A minibinder for a HEAT repeat-containing protein

A lone arginine stood out among the aspartates and nonpolar side chains of the binding site on this target, a HEAT repeat-containing protein from Gammaproteobacteria.

Target sequence: MVRRKDIPKVQNPPAGDGHQVSLIYQDPSMSHADAKRLLGSDTDADVIAALVSIGLNESDGNWAQNICLEYLTHNSEAIIAAAVTSIGHIARRHGVMQTERVFLALESVRHEHPSLEGIVDDTLDDIDALT

Starting binder, 67 residues: MEKEIRIKKAYIKQKNRYIYMLEVAIELLKKEGDDEEIKLKIQFAEYQIYALRQEIKVLEKEIKKLQ

Predicted complex (target, then binder):
Amino acid sequence: MVRRKDIPKVQNPPAGDGHQVSLIYQDPSMSHADAKRLLGSDTDADVIAALVSIGLNESDGNWAQNICLEYLTHNSEAIIAAAVTSIGHIARRHGVMQTERVFLALESVRHEHPSLEGIVDDTLDDIDALT
Amino acid sequence: MEKEIRIKKAYIKQKNRYIYMLEVAIELLKKEGDDEEIKLKIQFAEYQIYALRQEIKVLEKEIKKLQ
């Protein structure tokens, strides 16, 4: 029932304020091509940033979900956590696709990574709340 | 209404998790060094955190109006 349109937009500061630094005018998302490039990086920080951007902004929901599912088996728990969180955000933006596959993958993460149980449970709850 | 507040609180929780993950990424970047490329990556992540915090503030105001 809840849609992104039910969350009010952040009100822009007045244009004449003059307090805005150049960072505020930058698009916080990355392009599809930039996200794909950073996913291939050896730097965990780049992969985390890409997964966050994919969850927040990617328009191709099927691709985004498949990418996040692939990263659930990564060696880094920080990367797994980003992928889990993004699956929940993708569900909010695009609806849940491959519902059984998503559920089974999240359950596997919870079993294999007890430290991530809270994030997994929250993500499963977010998916339930959106349906 | 109560359902509407619960949903907005869930959005805040999700955005706070993203903030935490971006903070982890910043700490990883700081460990790699401080050259210009790394500084730009940190700056971008900090801007993402700022944007998420602004969205949380809007959601908090909405919850307050509904109470």
């Amino acid at each position: 029932m809840v849609r992104r349109k039910d969350i009010p937009k952040v009100q822009n500061p007045p244009a004449g304020d003059g307090h805005q630094v150049s960072l505020i005018y930058q698009d916080p998302s990355m392009s599809h091509a930039d996200a794909k490039r950073l996913l291939g990086s050896d730097t965990d920080a780049d992969v985390i940033a890409a997964l966050v951007s994919i969850g927040l902004n990617e328009s191709d929901g099927n691709w985004a979900q498949n990418i996040c599912l692939e990263y659930l088996t990564h060696n880094s728990e920080a990367i797994i956590a980003a992928a889990v969180t993004s699956i929940g955000h993708i569900a909010r933006r695009h609806g849940v696709m491959q519902t059984e596959r998503v559920f089974l993958a999240l359950e596997s993460v919870r079993h294999e990574h007890p430290s991530l149980e809270g994030i997994v449970d929250d993500t499963l709850d977010d998916i339930d709340a959106l349906t | 209404m109560e359902k509407e507040i619960r949903i907005k609180k869930a959005y805040i929780k999700q955005k706070n998790r993203y903030i935490y993950m971006l903070e982890v990424a910043i700490e990883l970047l700081k460990k790699e060094g401080d050259d210009e490329e790394i500084k730009l990556k940190i700056q971008f992540a900090e801007y993402q955190i700022y944007a998420l915090r602004q969205e949380i503030k809007v959601l908090e105001k909405e919850i307050k109006k509904l109470q």

That arginine was the target's Arg92. The binder lay across the site with its first helix, and its second helix reached a target loop around Pro28. All structures and binding outcomes here came from prediction, and none was measured. Each mutant was made from, and compared with, the parent sequence, meaning the best design up to that point.

In A25H/E62D, binder Ala25 in the first helix had rested on target Ala45 and Ile48, while Glu62 in the second had no lasting contact. The pair appeared to impair predicted binding and was dropped. The mutant could not be placed reliably. A polar ring may have suited this nonpolar patch poorly, though neither mutation was tried alone.

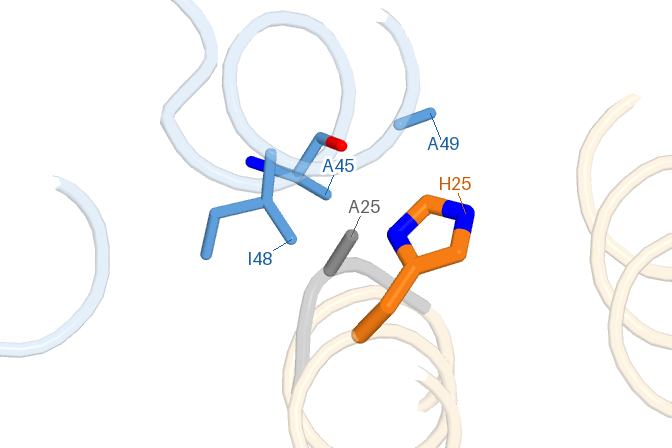
A25H beside target Ala45, Ile48 and Ala49, with the old side chain in gray, the new one in orange and target residues in blue. Each close-up shows one of several predicted models, with close polar atoms joined by dashes; the description keeps to bonds found in a majority of the models.

L28K replaced a first-helix leucine that lay against target Asp44 and Ala45. Its predicted effect was to weaken binding, and the parent sequence was kept. No dependable pose emerged. Despite the nearby aspartate, nonpolar packing probably counted for more here than an opposite charge.

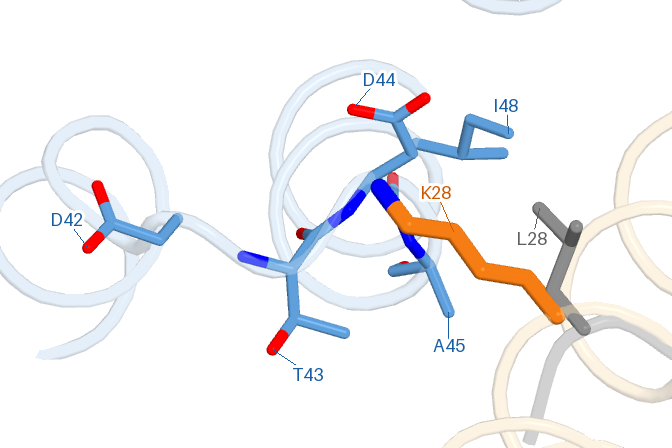
L28K laid onto the earlier design's pose, near target Asp44, Ala45 and Ile48.

Y47P/E62D changed binder Tyr47, which grazed target Tyr25, Gln26 and Pro28, along with the noncontacting Glu62. With these mutations, engagement was predicted to be impaired, so they were discarded. The binder's position became uncertain. Proline lacks a backbone amide hydrogen and may have distorted the second helix, although E62D could have contributed.

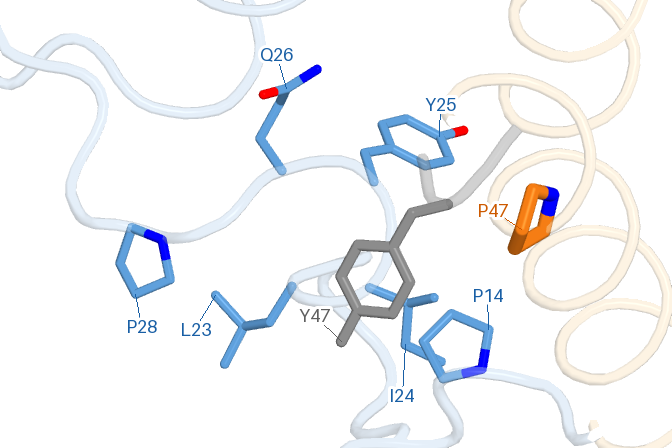
Y47P near target Leu23, Tyr25, Gln26 and Pro28.

K13R/Y18E altered two first-helix residues. Lys13 had formed a salt bridge with target Asp122, and Tyr18 had packed against target Val52, Leu56, Thr85 and His89 while hydrogen bonding to Ser86. Predicted binding improved, and this mutant became the parent sequence. In a shifted pose, Arg13 paired with target Asp126 and Glu18 hydrogen bonded to His89. Binder Arg6 reached target Asp128, and binder Ala10 and Tyr11 met target Leu130, while some packing on Val52 and Ile48 was lost. The closer fit to the target's acidic last helix may explain the gain, which could not be assigned to either mutation.

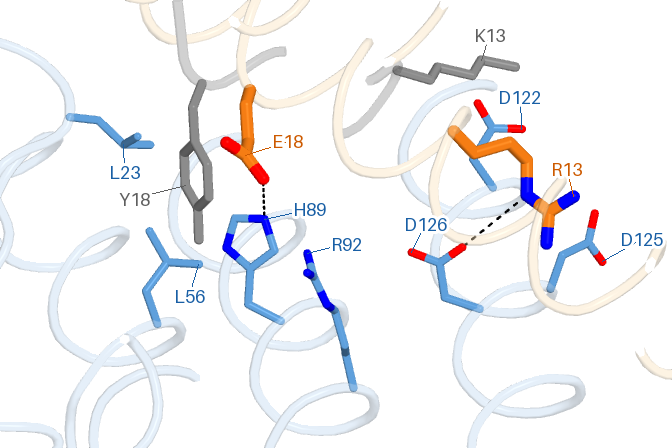
K13R/Y18E with target Leu56, His89, Arg92, Asp122, Asp125 and Asp126.

R17A shortened a first-helix arginine that lay on target Ile119 and Asp122 and formed a salt bridge with Asp126. In terms of predicted binding, it was a step backward and was not kept. The binder shifted, and Ala17 touched only target Thr85. Alanine was presumably too short to cover Ile119 or reach the aspartates.

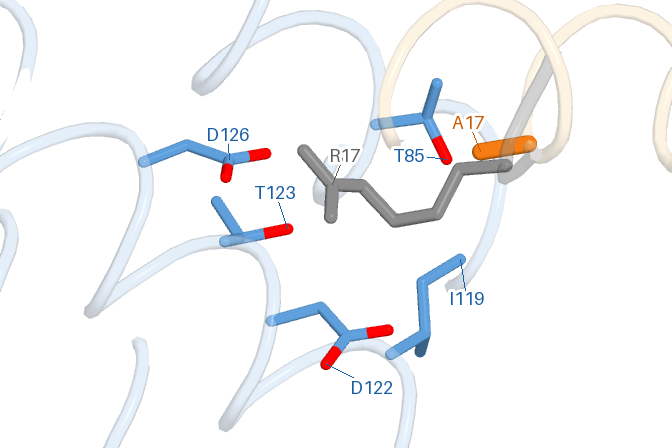
R17A among target Thr85, Ile119, Asp122 and Asp126.

R13E/Q14F removed binder Arg13, the partner of target Asp126, and binder Gln14, which hydrogen bonded to Asp126 and the backbone of Gly88 and leaned on His89 and Arg92. The mutant was expected to bind far less tightly than the parent sequence and was set aside. It had no reliable pose. Glutamate probably repelled the aspartates, and phenylalanine could not replace glutamine's hydrogen bonds, but their shares were unresolved.

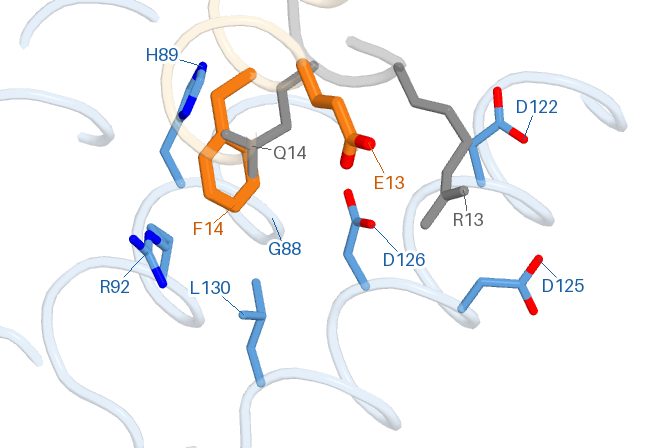
R13E/Q14F facing target Gly88, His89, Arg92, Asp122, Asp125 and Asp126.

R17E/L28I changed binder Arg17, on target Ile119, Asp122 and Asp126, and binder Leu28, on target Asp44 and Ala45. The pair appeared to impair predicted binding severely and was abandoned. No convincing complex formed in the model. Another carboxylate among the aspartates was the likelier cause, though isoleucine's different branching may also have disturbed packing.

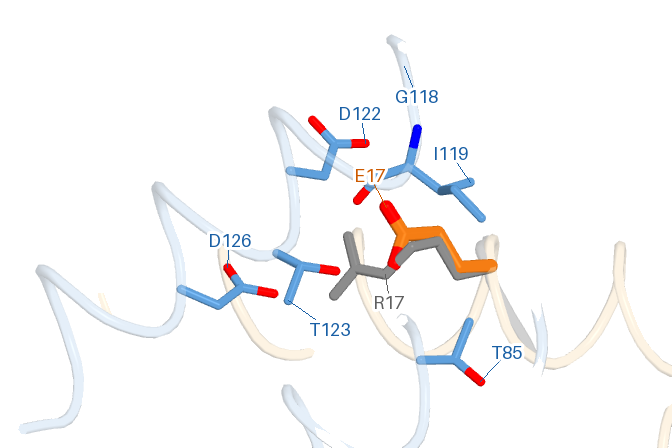
R17E near target Ile119, Asp122 and Asp126.

K41H/Y47F fell in the second helix, where Lys41 formed a salt bridge with target Asp46 and Tyr47 brushed target Pro8. The predicted effect was that binding got neither stronger nor weaker, and the parent sequence stayed. The pose moved, neither new residue held a contact, and binder Tyr11 left target Leu130. The salt bridge therefore seemed dispensable.

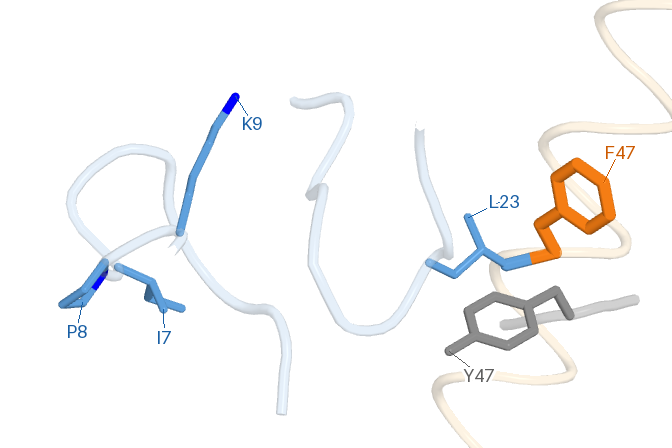
Y47F near target Ile7, Pro8, Lys9 and Leu23.

R13K/A25K put lysines in place of binder Arg13, paired with target Asp126, and binder Ala25, by then only skimming target Ala45. Engagement was predicted to suffer, and the mutations were dropped. Lys13 paired with target Asp125, while Lys25 still hardly met Ala45. Binder Glu18 gained target Tyr25, but the contacts from binder Tyr11 to Leu130 and Lys41 to Asp46 disappeared. Either lysine's narrower hydrogen bonding at position 13 or a charge beside the nonpolar patch could have been responsible.

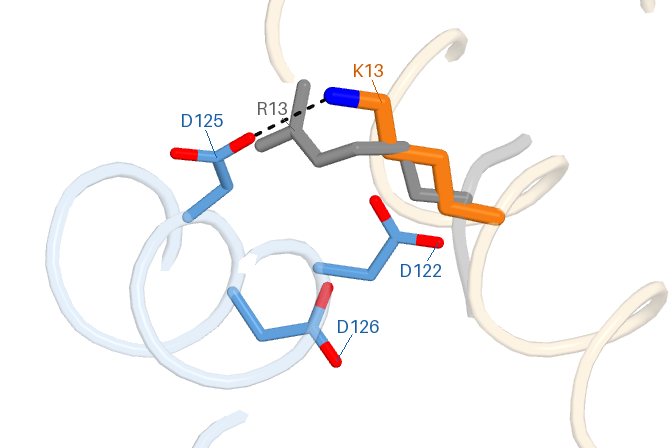
R13K facing target Asp122, Asp125 and Asp126.

A25I/Q48R changed binder Ala25, in faint contact with target Ala45, and second-helix Gln48, in equally faint contact with target Ile24 and Tyr25. Modelled binding improved, making this the new parent sequence. The pose adjusted so that Ile25 packed against target Ile48 and Ala49, Arg48 lay on target Tyr25, and binder Met21 gained target Val52. Isoleucine plausibly filled the nonpolar patch in a way histidine and lysine could not, but Arg48 may have shared the credit.

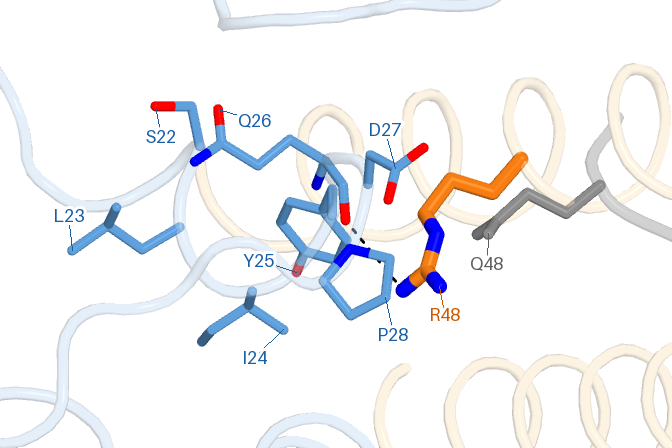
Q48R beside target Ile24, Tyr25, Asp27 and Pro28.

R17Y replaced the binder arginine that covered target Ile119 and Asp122 and now formed salt bridges with both Asp122 and Asp126. In terms of predicted binding, it was a large improvement and was carried forward. Tyr17 kept the packing and hydrogen bonded to Asp122. As the pose shifted, binder Arg13 gained a salt bridge and a backbone hydrogen bond with Asp122, binder Arg6 bonded to the backbone of target Asp125, and binder Gln14 let go of His89 and Asp126. Position 17 thus seemed to need bulk and a hydrogen bond donor more than a positive charge.

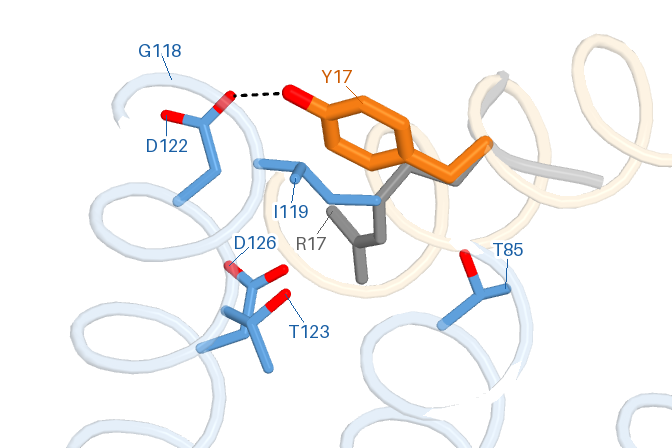
R17Y among target Thr85, Ile119, Asp122 and Asp126.

Y11A removed a first-helix ring that rested on target Arg92 and Leu130. The mutant was expected to bind about as well as the parent sequence, which was retained. Ala11 scarcely reached Arg92, and a shift in pose cost a few other contacts, including binder Ala10 on Leu130. That packing apparently contributed little.

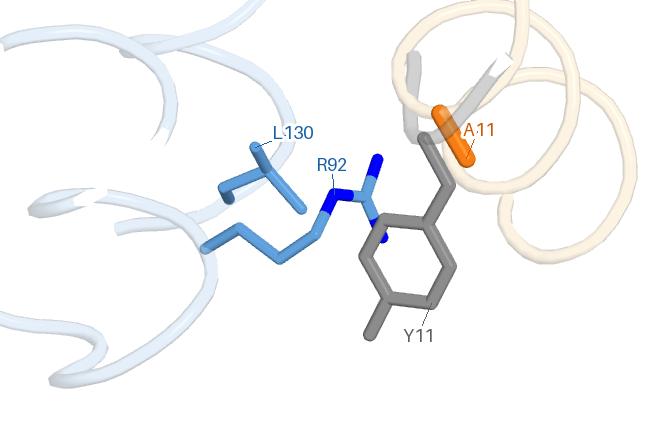
Y11A beside target Arg92 and Leu130.

R6K/Y20M changed two first-helix residues. Arg6 had formed salt bridges with target Asp125 and Asp128, bonded to the Asp125 backbone and touched Ala129, while Tyr20 had no stable partner. The pair appeared to have no effect on predicted binding and was not adopted. Lys6 kept Asp128 and Ala129, Met20 stayed clear, and binder Arg13 lost its bonds to Asp122 and Asp125. The remaining charge pairs may have been enough.

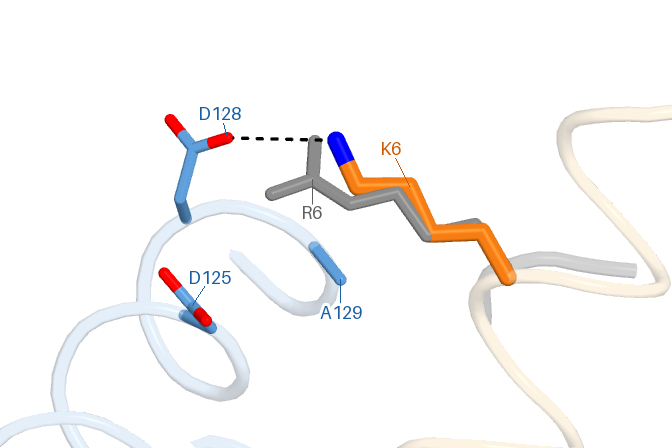
R6K near target Asp125, Asp128 and Ala129.

L29M exchanged a first-helix leucine that sat on target Ala45. Computed binding was neither stronger nor weaker, so Leu29 stayed. Methionine made the same contact, and binder Arg48 picked up a salt bridge with target Asp27. Either nonpolar side chain seemed able to cover the alanine.

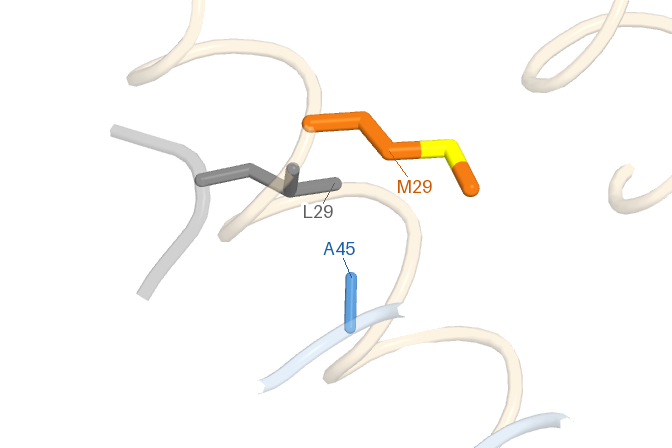
L29M against target Ala45.

A10I enlarged a first-helix alanine that touched target Asp126 and Leu130. Engagement was predicted to be preserved, and the parent sequence stood. Ile10 met the same residues, but the binder shifted, its Arg6 and Arg13 each lost a bond to target Asp125, and its Tyr11 left Leu130. The extra bulk may have displaced as much as it added.

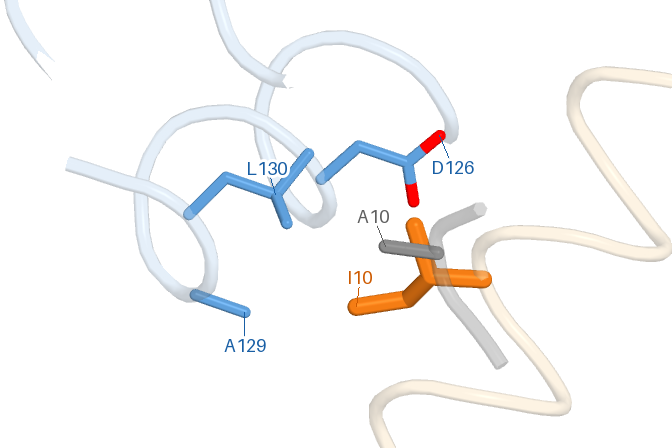
A10I beside target Asp126, Ala129 and Leu130.

E18Y restored the original tyrosine in place of binder Glu18, which by then touched only target Val52. Predicted binding was unchanged, and Glu18 was kept. Tyr18 covered target Val52, Leu56 and His89, and binder Gln14 regained His89. The added contacts did not explain the flat result. It hinted that K13R had driven the earlier gain, although the background had since changed.

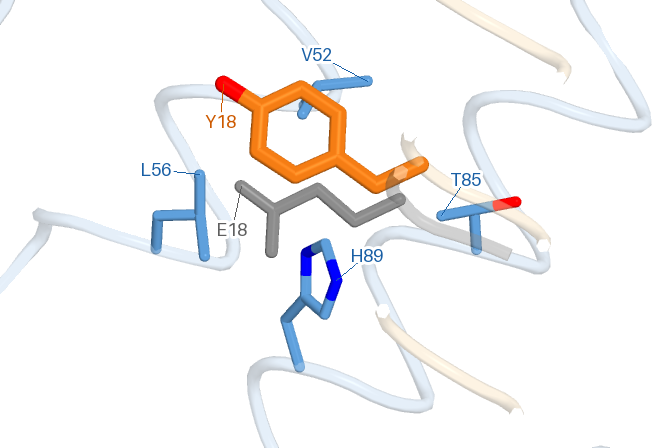
E18Y with target Val52, Leu56, Thr85 and His89.

R13Y/E55T replaced binder Arg13, which engaged target Asp122, Asp125 and Asp126, and second-helix Glu55, which had no persistent contact. In terms of predicted binding, this was a long step backward and was discarded. The mutant could not be positioned with confidence. Losing the positive charge at the center of the aspartates was the probable cause, though E55T was not tested separately.

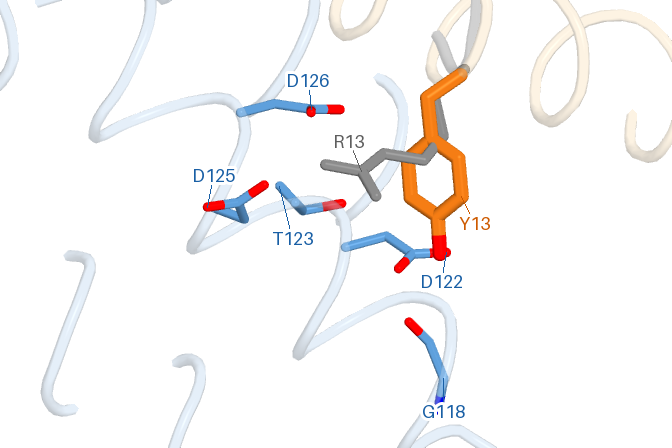
R13Y laid onto the earlier design's pose, facing target Asp122, Asp125 and Asp126.

A10V changed binder Ala10, still against target Asp126 and Leu130. The mutant was expected to bind as well as the parent sequence and did not replace it. Val10 kept both contacts, binder Ile7 gained target Ala129, and binder Arg48 gained target Tyr25, but the same contacts were lost as with A10I. Again, added bulk seemed only to trade contacts.

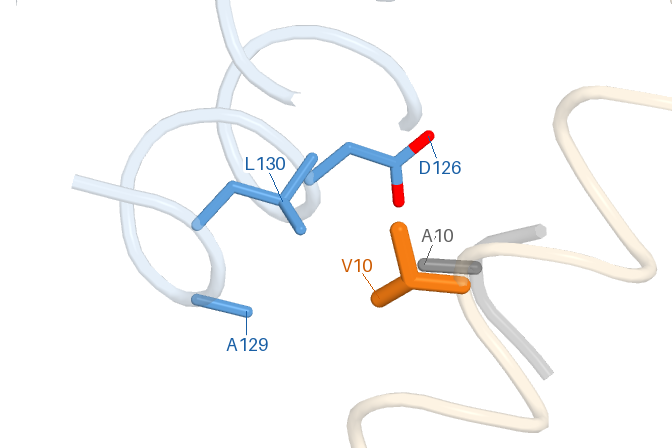
A10V beside target Asp126, Ala129 and Leu130.

The best design was the R17Y mutant, carrying K13R/R17Y/Y18E/A25I/Q48R relative to the start. It had a confidently modelled interface and was predicted to bind far better than the starting binder.

Final binder: MEKEIRIKKAYIRQKNYEIYMLEVIIELLKKEGDDEEIKLKIQFAEYRIYALRQEIKVLEKEIKKLQ

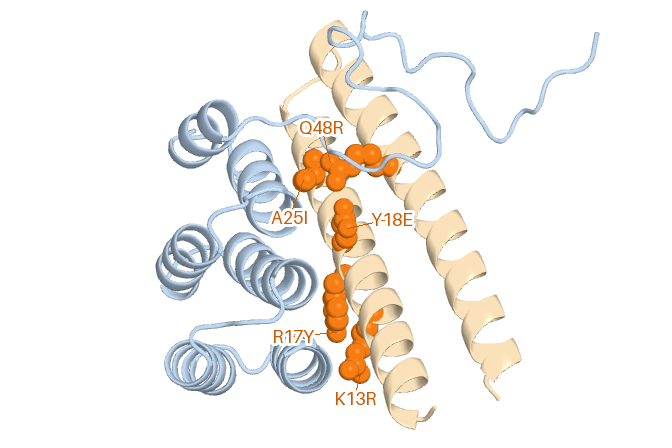
The whole final complex, with the target in pale blue, the binder in pale orange and side chains that differ from the start as orange spheres.

Overall, the predictions favored a first helix that matched two different surfaces. Toward target Asp122, Asp125 and Asp126, they favored arginine at binder position 13, with tyrosine at 17 covering Ile119 and hydrogen bonding to Asp122, the clearest gain from a single mutation. Binder Gln14, bonded to target Gly88 and Arg92, seemed worth keeping, though it was never changed alone. Toward target Ala45, Ile48, Ala49 and Val52, they favored nonpolar side chains: the binder's unchanged Met21, isoleucine at 25, leucine at 28 and leucine or methionine at 29. Arginine at 48, on the target's Pro28 loop, was favored only in combination with Ile25. Binder positions 6, 10, 11, 18, 20 and 41 tolerated the substitutions tried. The predictions argued against alanine at 17 and lysine at 28 and, on the evidence of paired mutations, against glutamate at 13 or 17, tyrosine at 13, histidine or lysine at 25, and proline within the second helix.